The target is cytochrome c oxidase assembly factor 6.

Target sequence: MFGFFSKPPPEPTPPDRNERAKCWESRDAYFSCLDAAGVLVPGQEDGRCSAQRKSYDLNCAKSWIAHFNKGRVFAERQKQMQAQLNTPQPFNSQGKRAGKS

Starting nanobody binder, numbered sequentially along the chain: DVQLVESGGGLVQPGGSLRLSCAASGFTFRYSTMGWFRQAPGKEREFIGAISVGDGSTYYAISERGRFTISRDNSKNTLYLQMNSLRPEDTAVYYCAALFFPISSYSDPEDYDYWGQGTLVTVSS

Folding the sequences together gives this model.
């Protein structure tokens, strides 16, 4: 009776958990360096953060790098938008207000 | 050293409201997708919703639409779950989870890299 073949008890491969950790840790180090340098867009650091960028490129697949870089730009843009919404808005005749009720 | 710590759970009456918090450390919070899950006694862990870093979208389980609101404060590294119109069926341990990589669906708990220890919510008189 082959009732055992439904799926062996593989550990669910966290098969890349260590490699995933290396990748996102390298991303955080690079992005933290960009933050300290005042650089929003990855690639605009003008030679700064090169060690962190190298590790990021080595530890992460190119598709993940593209995803993370887009996420950074979006998160920084969203942060700017949130700060703008928290600024008092002039009253307008449409009754529209940004942010708060 | 990623840590996620839920708080704000407790006893609440039916129809009441509660806001849960998840404090995050050990990673850059604003670059993560965060999710909320719950597990009622004797049941499997259930997806509530997520908030993405990619386009900043919130994504909710269909059954929770309209009652629960996920938000985040990136300056405080904190994820929130606002729960309104609570019912006894909402009694569960509530977990936050972190996800750093693109996936096709936010609802599978096996895709989340890190988990908190949970906070208990009891909805009863």
């Amino acid at each position: 009776m082959f009732g055992f073949f439904s799926k062996p008890p593989p550990e669910p491969t966290p098969p890349d958990r260590n490699e995933r950790a290396k990748c996102w840790e390298s991303r955080d180090a690079y992005f933290s360096c960009l933050d300290a340098a005042g650089v929003l867009v990855p690639g605009q650091e003008d030679g700064r953060c090169s060690a962190q960028r190298k590790s990021y490129d080595l530890n992460c697949a190119k598709s993940w790098i593209a995803h993370f870089n887009k996420g950074r730009v979006f998160a920084e843009r969203q942060k700017q938008m949130q700060a703008q919404l928290n600024t008092p808005q002039p009253f307008n005749s449409q009754g529209k207000r940004a942010g708060k009720s | 050293d990623v840590q996620l710590v839920e708080s704000g759970g407790g006893l609440v009456q039916p129809g009441g409201s509660l806001r849960l918090s998840c404090a995050a450390s050990g990673f850059t919070f604003r670059y993560s997708t965060m999710g909320w899950f719950r597990q009622a006694p004797g049941k499997e862990r259930e997806f509530i919703g997520a908030i993405s870093v990619g386009d900043g979208s919130t994504y909710y389980a269909i059954s929770e639409r309209g009652r629960f609101t996920i938000s985040r404060d990136n300056s405080k590294n904190t994820l929130y779950l606002q729960m309104n119109s609570l019912r006894p069926e909402d009694t569960a341990v509530y977990y936050c989870a972190a996800l750093f990589f693109p996936i096709s669906s936010y609802s599978d708990p096996e895709d989340y890299d890190y988990w908190g220890q949970g906070t208990l919510v009891t909805v009863s008189s």

Every structure and every effect on binding described here comes from computation, not from experiment.

In trial 1, what do Arg30Thr, Asp111Glu and Asp113Gly do to the starting binder, which is the initial reference?

Prediction: Together they are expected to reduce affinity, and the reference stays. In the binder, CDR1 Arg30 forms salt bridges with target Asp35 and Glu76, while CDR3 Asp113 pairs with target Arg20, which Asp111 only grazes. The variant cannot be placed reliably. Losing those charge pairs is a plausible cause, but no single edit can be blamed.

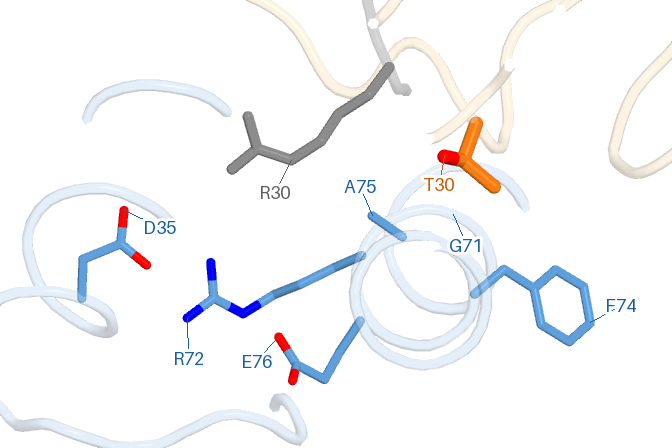
Arg30Thr is shown near target Asp35, Arg72 and Glu76, with the old side chain gray, the new one orange and target residues blue. In every panel, a dashed line is a polar contact in that particular model; a bond that most other predictions lack is treated as absent in the text.

How does Phe100Met, in CDR3, fare in trial 2?

Prediction: Predicted affinity falls, so the edit is dropped. Binder Phe100 rests against target Trp24, and the methionine variant has no dependable pose. A flexible chain may hold the tryptophan less firmly than an aromatic ring does in this setting.

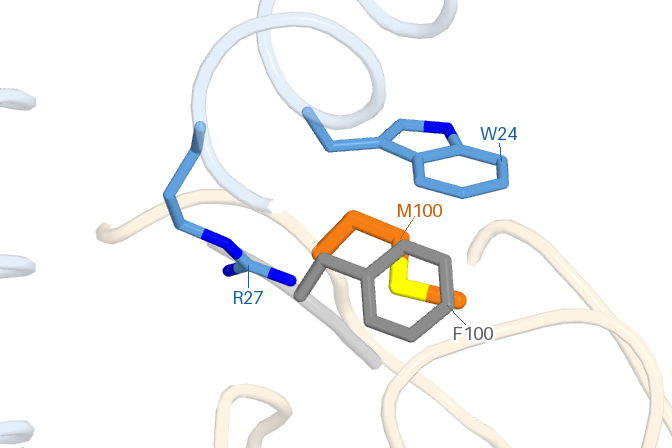
Phe100Met is shown with target Trp24 and Arg27.

What happens when trial 3 combines Gly56Leu with Phe100Met?

Prediction: The pair is expected to enhance affinity and becomes the reference. In CDR2, Gly56 had no lasting contact, whereas Leu56 lies against target Phe74 and Gln78. The binder shifts: Met100 keeps target Trp24 and adds a backbone hydrogen bond to target Arg27, while Pro102 trades target Trp64 for Phe68. Comparison with trial 2 credits the leucine, probably for its added nonpolar surface.

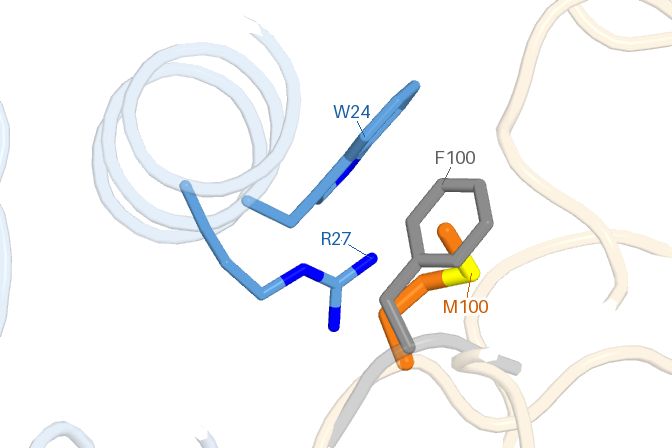
Phe100Met appears beside target Trp24 and Arg27.

What follows from Gly54Lys and Asp113Gly in trial 4?

Prediction: Predicted affinity falls sharply, and neither edit is kept. Binder Gly54 only brushed target Phe74, while Asp113 formed a salt bridge with target Arg20. No reliable pose emerges. Glycine cannot supply that bridge, and lysine may bring unwelcome bulk or charge, but the effects are not separated.

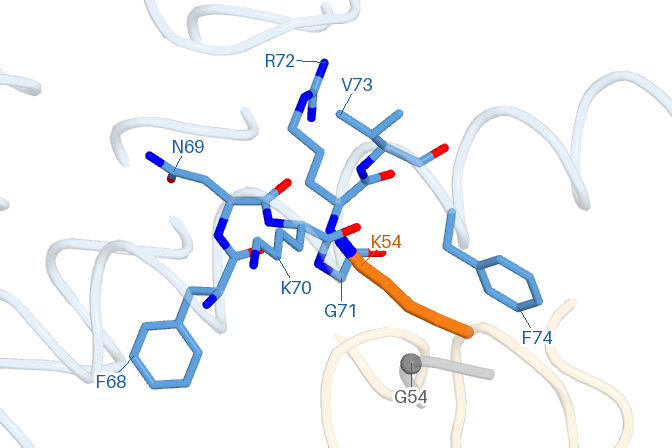
Gly54Lys is laid onto the earlier pose, near target Lys70, Arg72 and Phe74.

Trial 5 shortens a CDR3 side chain with Ile103Val. What is the effect?

Prediction: Predicted affinity rises, and Val103 joins the reference. Binder Ile103 grazed target Trp64, while valine makes no steady contact. The pose adjusts, returning binder Pro102 from target Phe68 to Trp64. The smaller residue may let the loop settle differently, though its own contacts do not explain the gain.

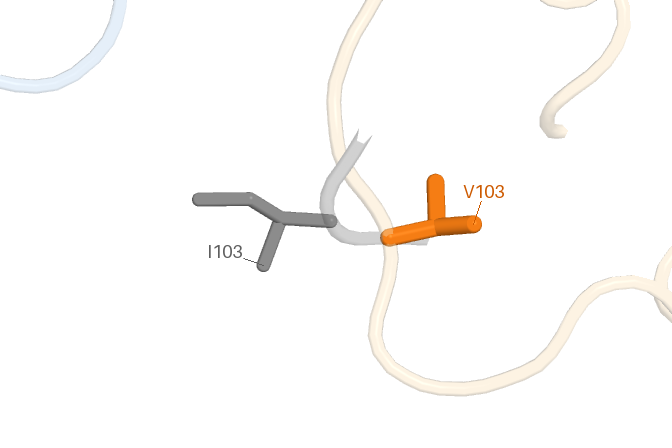
Ile103Val is shown with the old binder laid onto the new pose and no target residue near enough to draw.

How do Ser32Ala and Asp55Leu compare with the reference in trial 6?

Prediction: They are expected to reduce affinity and are set aside. Binder position 32 has no steady contact in either form. Asp55 skimmed target Phe74, and Leu55 packs against target Gln78, so the contacts leave the loss unexplained.

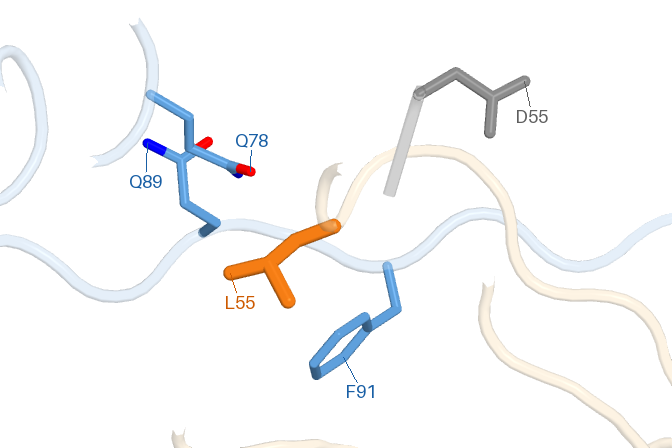
Asp55Leu is shown near target Gln78, Gln89 and Phe91, with the old binder laid onto the new pose.

What comes of Asp55Leu, Ser57Phe and Leu99Val in trial 7?

Prediction: Predicted affinity falls, leaving the reference unchanged. Binder position 55 swaps a glancing contact with target Phe74 for one with Gln78, and positions 57 and 99 have no steady partner before or after. Binder Met100 makes a backbone hydrogen bond to target Arg27 that the current reference lacks, but Tyr31 loses its packing against target Ala75. The added hydrophobic groups appear to find little to cover.

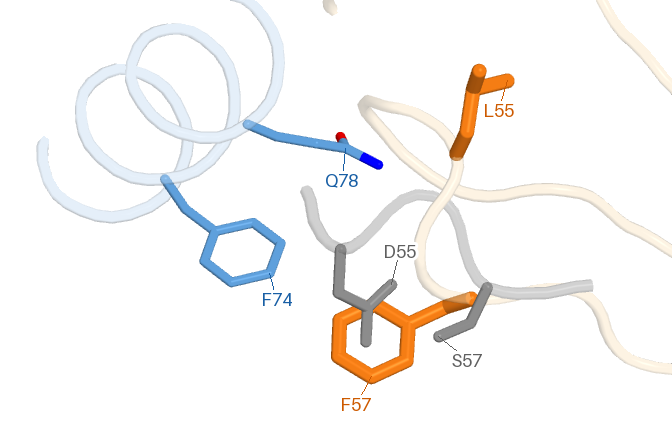
Asp55Leu and Ser57Phe are shown near target Phe74 and Gln78, with the old binder laid onto the new pose.

Trial 8 makes the single edit Leu56Gly. How does the binder respond?

Prediction: A large fall in affinity is predicted, so Leu56 stays. The leucine packed against target Gln78, and glycine offers nothing in its place. This suggests that CDR2's hold on that helix matters.

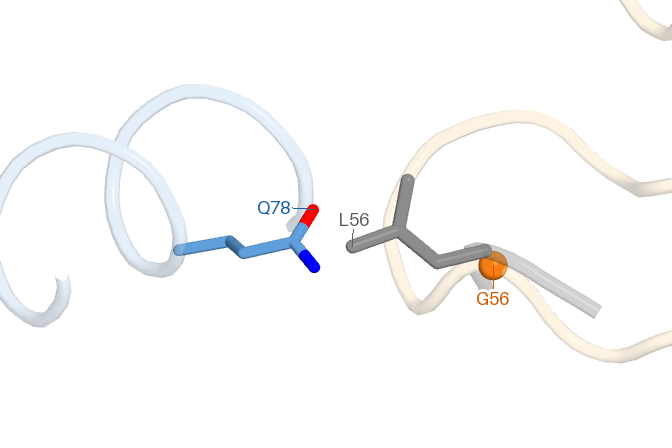
Leu56Gly is shown with target Gln78.

What do Met100Glu, Phe101Leu and Tyr114Trp bring about in trial 9?

Prediction: The set is expected to reduce affinity greatly and is discarded. All three original binder residues touch target Trp24. Tyr114 also hydrogen-bonds to it, and Phe101 further contacts target Arg20, Cys23, Trp64 and Phe68. The variant has no trustworthy pose, perhaps because a new charge and two altered shapes disrupt this largely aromatic cluster.

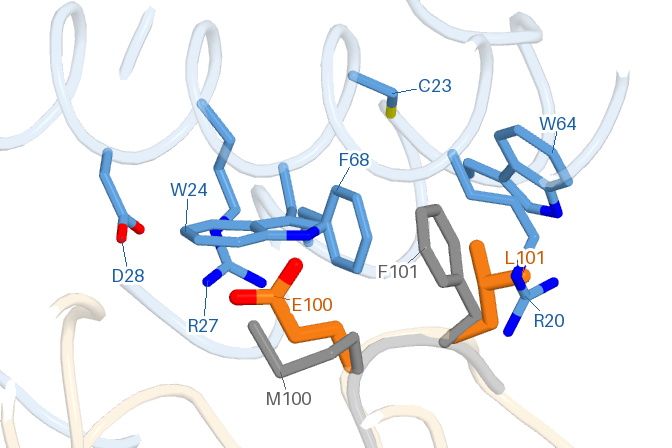
Phe101Leu and Met100Glu are laid onto the earlier pose, among target Trp24, Arg27, Trp64 and Phe68.

In trial 10, what results from Asp55Leu, Leu56Gly and Leu99Val?

Prediction: Predicted affinity rises, and all three edits enter the reference. Binder position 56 gives up target Gln78, but in a shifted pose Leu55 packs against that residue and makes a backbone hydrogen bond to it, where Asp55 only brushed target Phe74. Binder Val99 now grazes target Arg20, and Met100 gains the backbone hydrogen bond to target Arg27.

Set against trial 8, Asp55Leu and Leu99Val together more than offset the loss of Leu56. Trials 6 and 7 placed Leu55 beside Leu56, so a flexible glycine neighbor may help it sit well, although those trials carried other edits too.

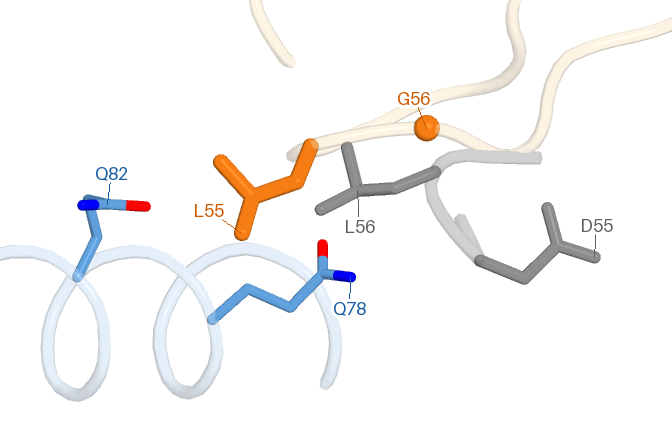
Asp55Leu and Leu56Gly are shown near target Gln78 and Gln82, with the old binder laid onto the new pose.

How does Gly56His fare in trial 11?

Prediction: It is expected to reduce affinity, so glycine remains. Where Gly56 had no steady partner, histidine lightly touches target Gln78 and target Lys100. The pose moves, and binder Leu55 loses its packing against Gln78. This fits the idea that bulk at position 56 interferes with Leu55.

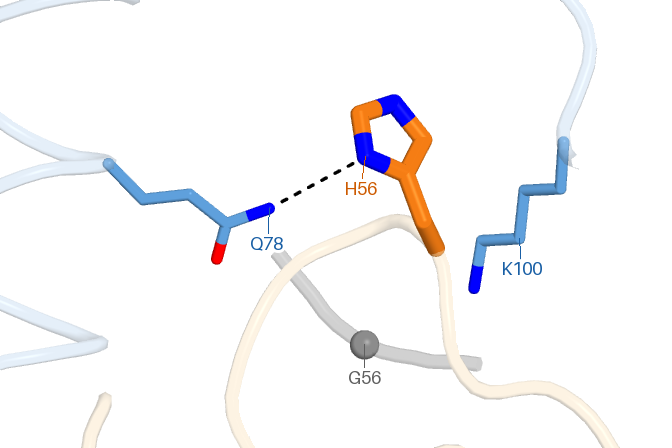
Gly56His is shown near target Gln78 and Lys100, with the old binder laid onto the new pose.

Trial 12 introduces Gly54Asp, Phe101Tyr and Tyr114Leu. What happens?

Prediction: Predicted affinity falls steeply, and the reference holds. Binder Gly54 lay at the edge of target Ala75 and Gln78, Phe101 sat among the target's aromatic rings, and Tyr114 contacted target Arg17 and Trp24. No convincing pose is found. A hydroxyl at position 101 may suit its mostly nonpolar surroundings poorly, but any of the edits could contribute.

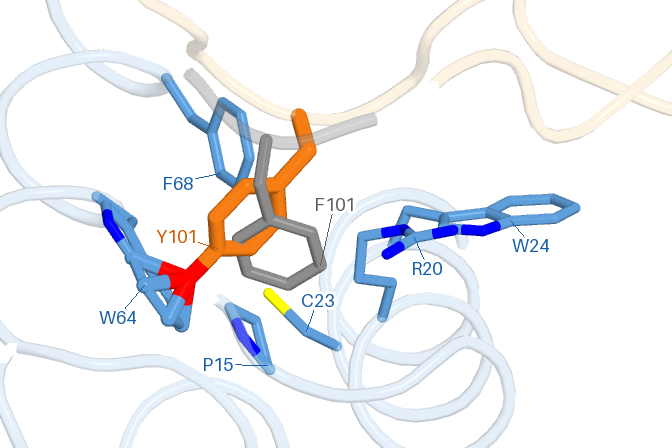
Phe101Tyr is shown among target Arg20, Cys23, Trp24, Trp64 and Phe68.

What is the effect of Phe101Tyr with Pro102Val in trial 13?

Prediction: These edits are expected to reduce affinity greatly and are not retained. Binder Pro102 lay against target Trp64 and His67, next to the patch occupied by Phe101. The variant cannot be positioned with confidence. The added hydroxyl, the loss of proline's rigidity, or both may unsettle the loop.

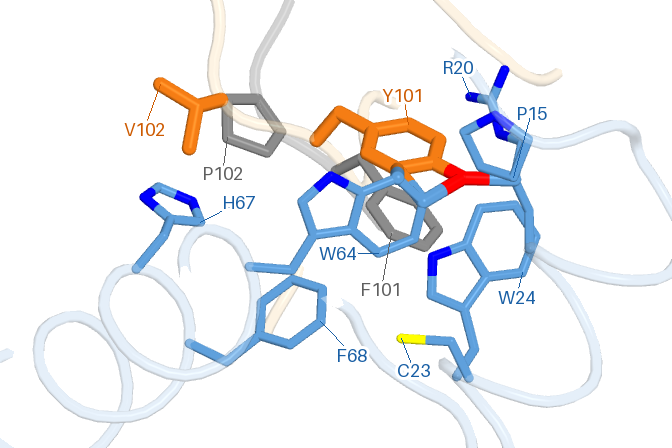
Phe101Tyr and Pro102Val are shown with target Trp24, Trp64, His67 and Phe68.

What does Tyr114Leu do by itself in trial 14?

Prediction: Predicted affinity falls a long way, so Tyr114 is kept. Leucine still touches target Trp24 but loses tyrosine's hydrogen bond to it and the packing against target Arg17. As the binder shifts, Pro102 leaves target Trp64, Asp113 loses its backbone hydrogen bond to Arg17, and Met100 exchanges its bond to target Arg27 for packing. Hydrophobicity alone seems insufficient here, and the tyrosine may help orient the whole loop.

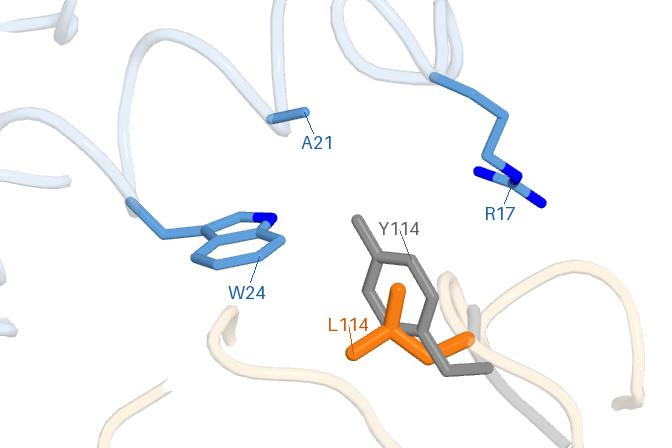
Tyr114Leu is shown with target Arg17, Ala21 and Trp24.

How do Arg30Lys and Tyr114Leu perform together in trial 15?

Prediction: A large reduction in affinity is expected, and both are dropped. Binder Lys30 keeps the salt bridge to target Glu76 but not Asp35, and remains near the like charge of target Lys79, though no longer Arg72. In the shifted pose, Leu114 retains only packing against target Trp24, and binder Asp113 loses its bond to target Arg17. Since Tyr114Leu was very costly alone, lysine's share is uncertain.

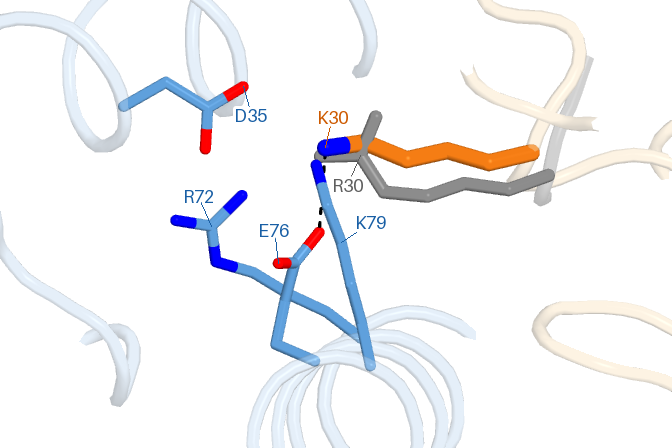
Arg30Lys is shown with target Asp35, Arg72, Glu76 and Lys79.

What follows from Gly26Glu, Gly56His and Pro102Leu in trial 16?

Prediction: Predicted affinity falls sharply, and the reference is unchanged. Binder Gly26 skimmed target Trp24, Gly56 had no steady contact, and Pro102 rested against target Trp64 and His67. The variant yields no reliable pose. Gly56His was already unfavorable alone, and replacing proline or adding a charge near Trp24 may deepen the loss.

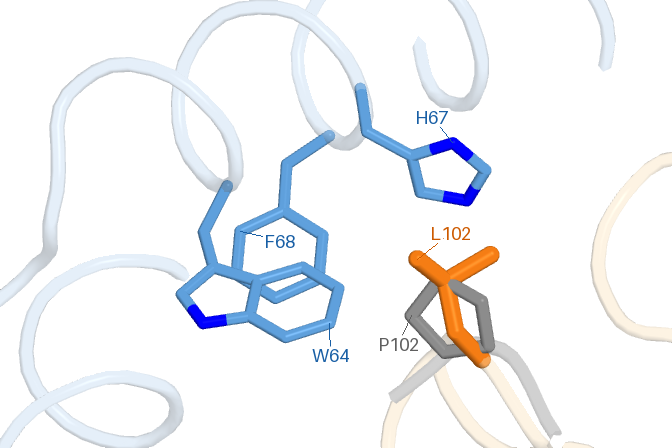
Pro102Leu is laid onto the earlier pose, beside target Trp64, His67 and Phe68.

The best design overall is the reference from trial 10, carrying Asp55Leu, Leu99Val, Phe100Met and Ile103Val. Its predicted affinity is far above that of the start, and its interface is modelled with moderate confidence.

Final sequence: DVQLVESGGGLVQPGGSLRLSCAASGFTFRYSTMGWFRQAPGKEREFIGAISVGLGSTYYAISERGRFTISRDNSKNTLYLQMNSLRPEDTAVYYCAAVMFPVSSYSDPEDYDYWGQGTLVTVSS

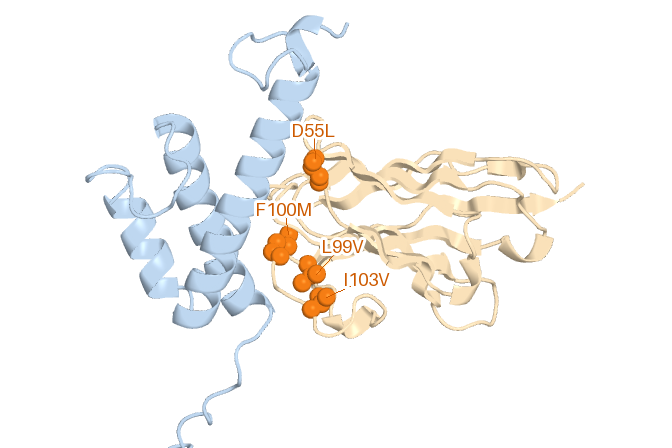
The whole final complex is shown with the target pale blue, the binder pale orange and side chains that differ from the start as orange spheres.

The predictions favor a binder that surrounds target Trp24, using Val2, Phe27, Met100, Phe101 and Tyr114. The clearest preference is for tyrosine, with its ring and hydrogen bond, over leucine at 114. Nonpolar Phe101 and rigid Pro102 cover target Trp64, His67 and Phe68, and the smaller valine is preferred at 103. Binder Arg30 supplies positive charge for target Asp35 and Glu76, and Asp113 supplies negative charge for target Arg20. Binder Thr28 and Tyr31, never edited, add hydrogen bonds.

In CDR2, the predictions favor one leucine against target Gln78, best at 55 alongside Gly56 and Val99. They disfavor leaving Gln78 uncovered or placing bulk at 56 beside Leu55. They also caution against replacing Arg30, Phe101, Pro102 or Asp113, although those binder positions were changed only in combination with others.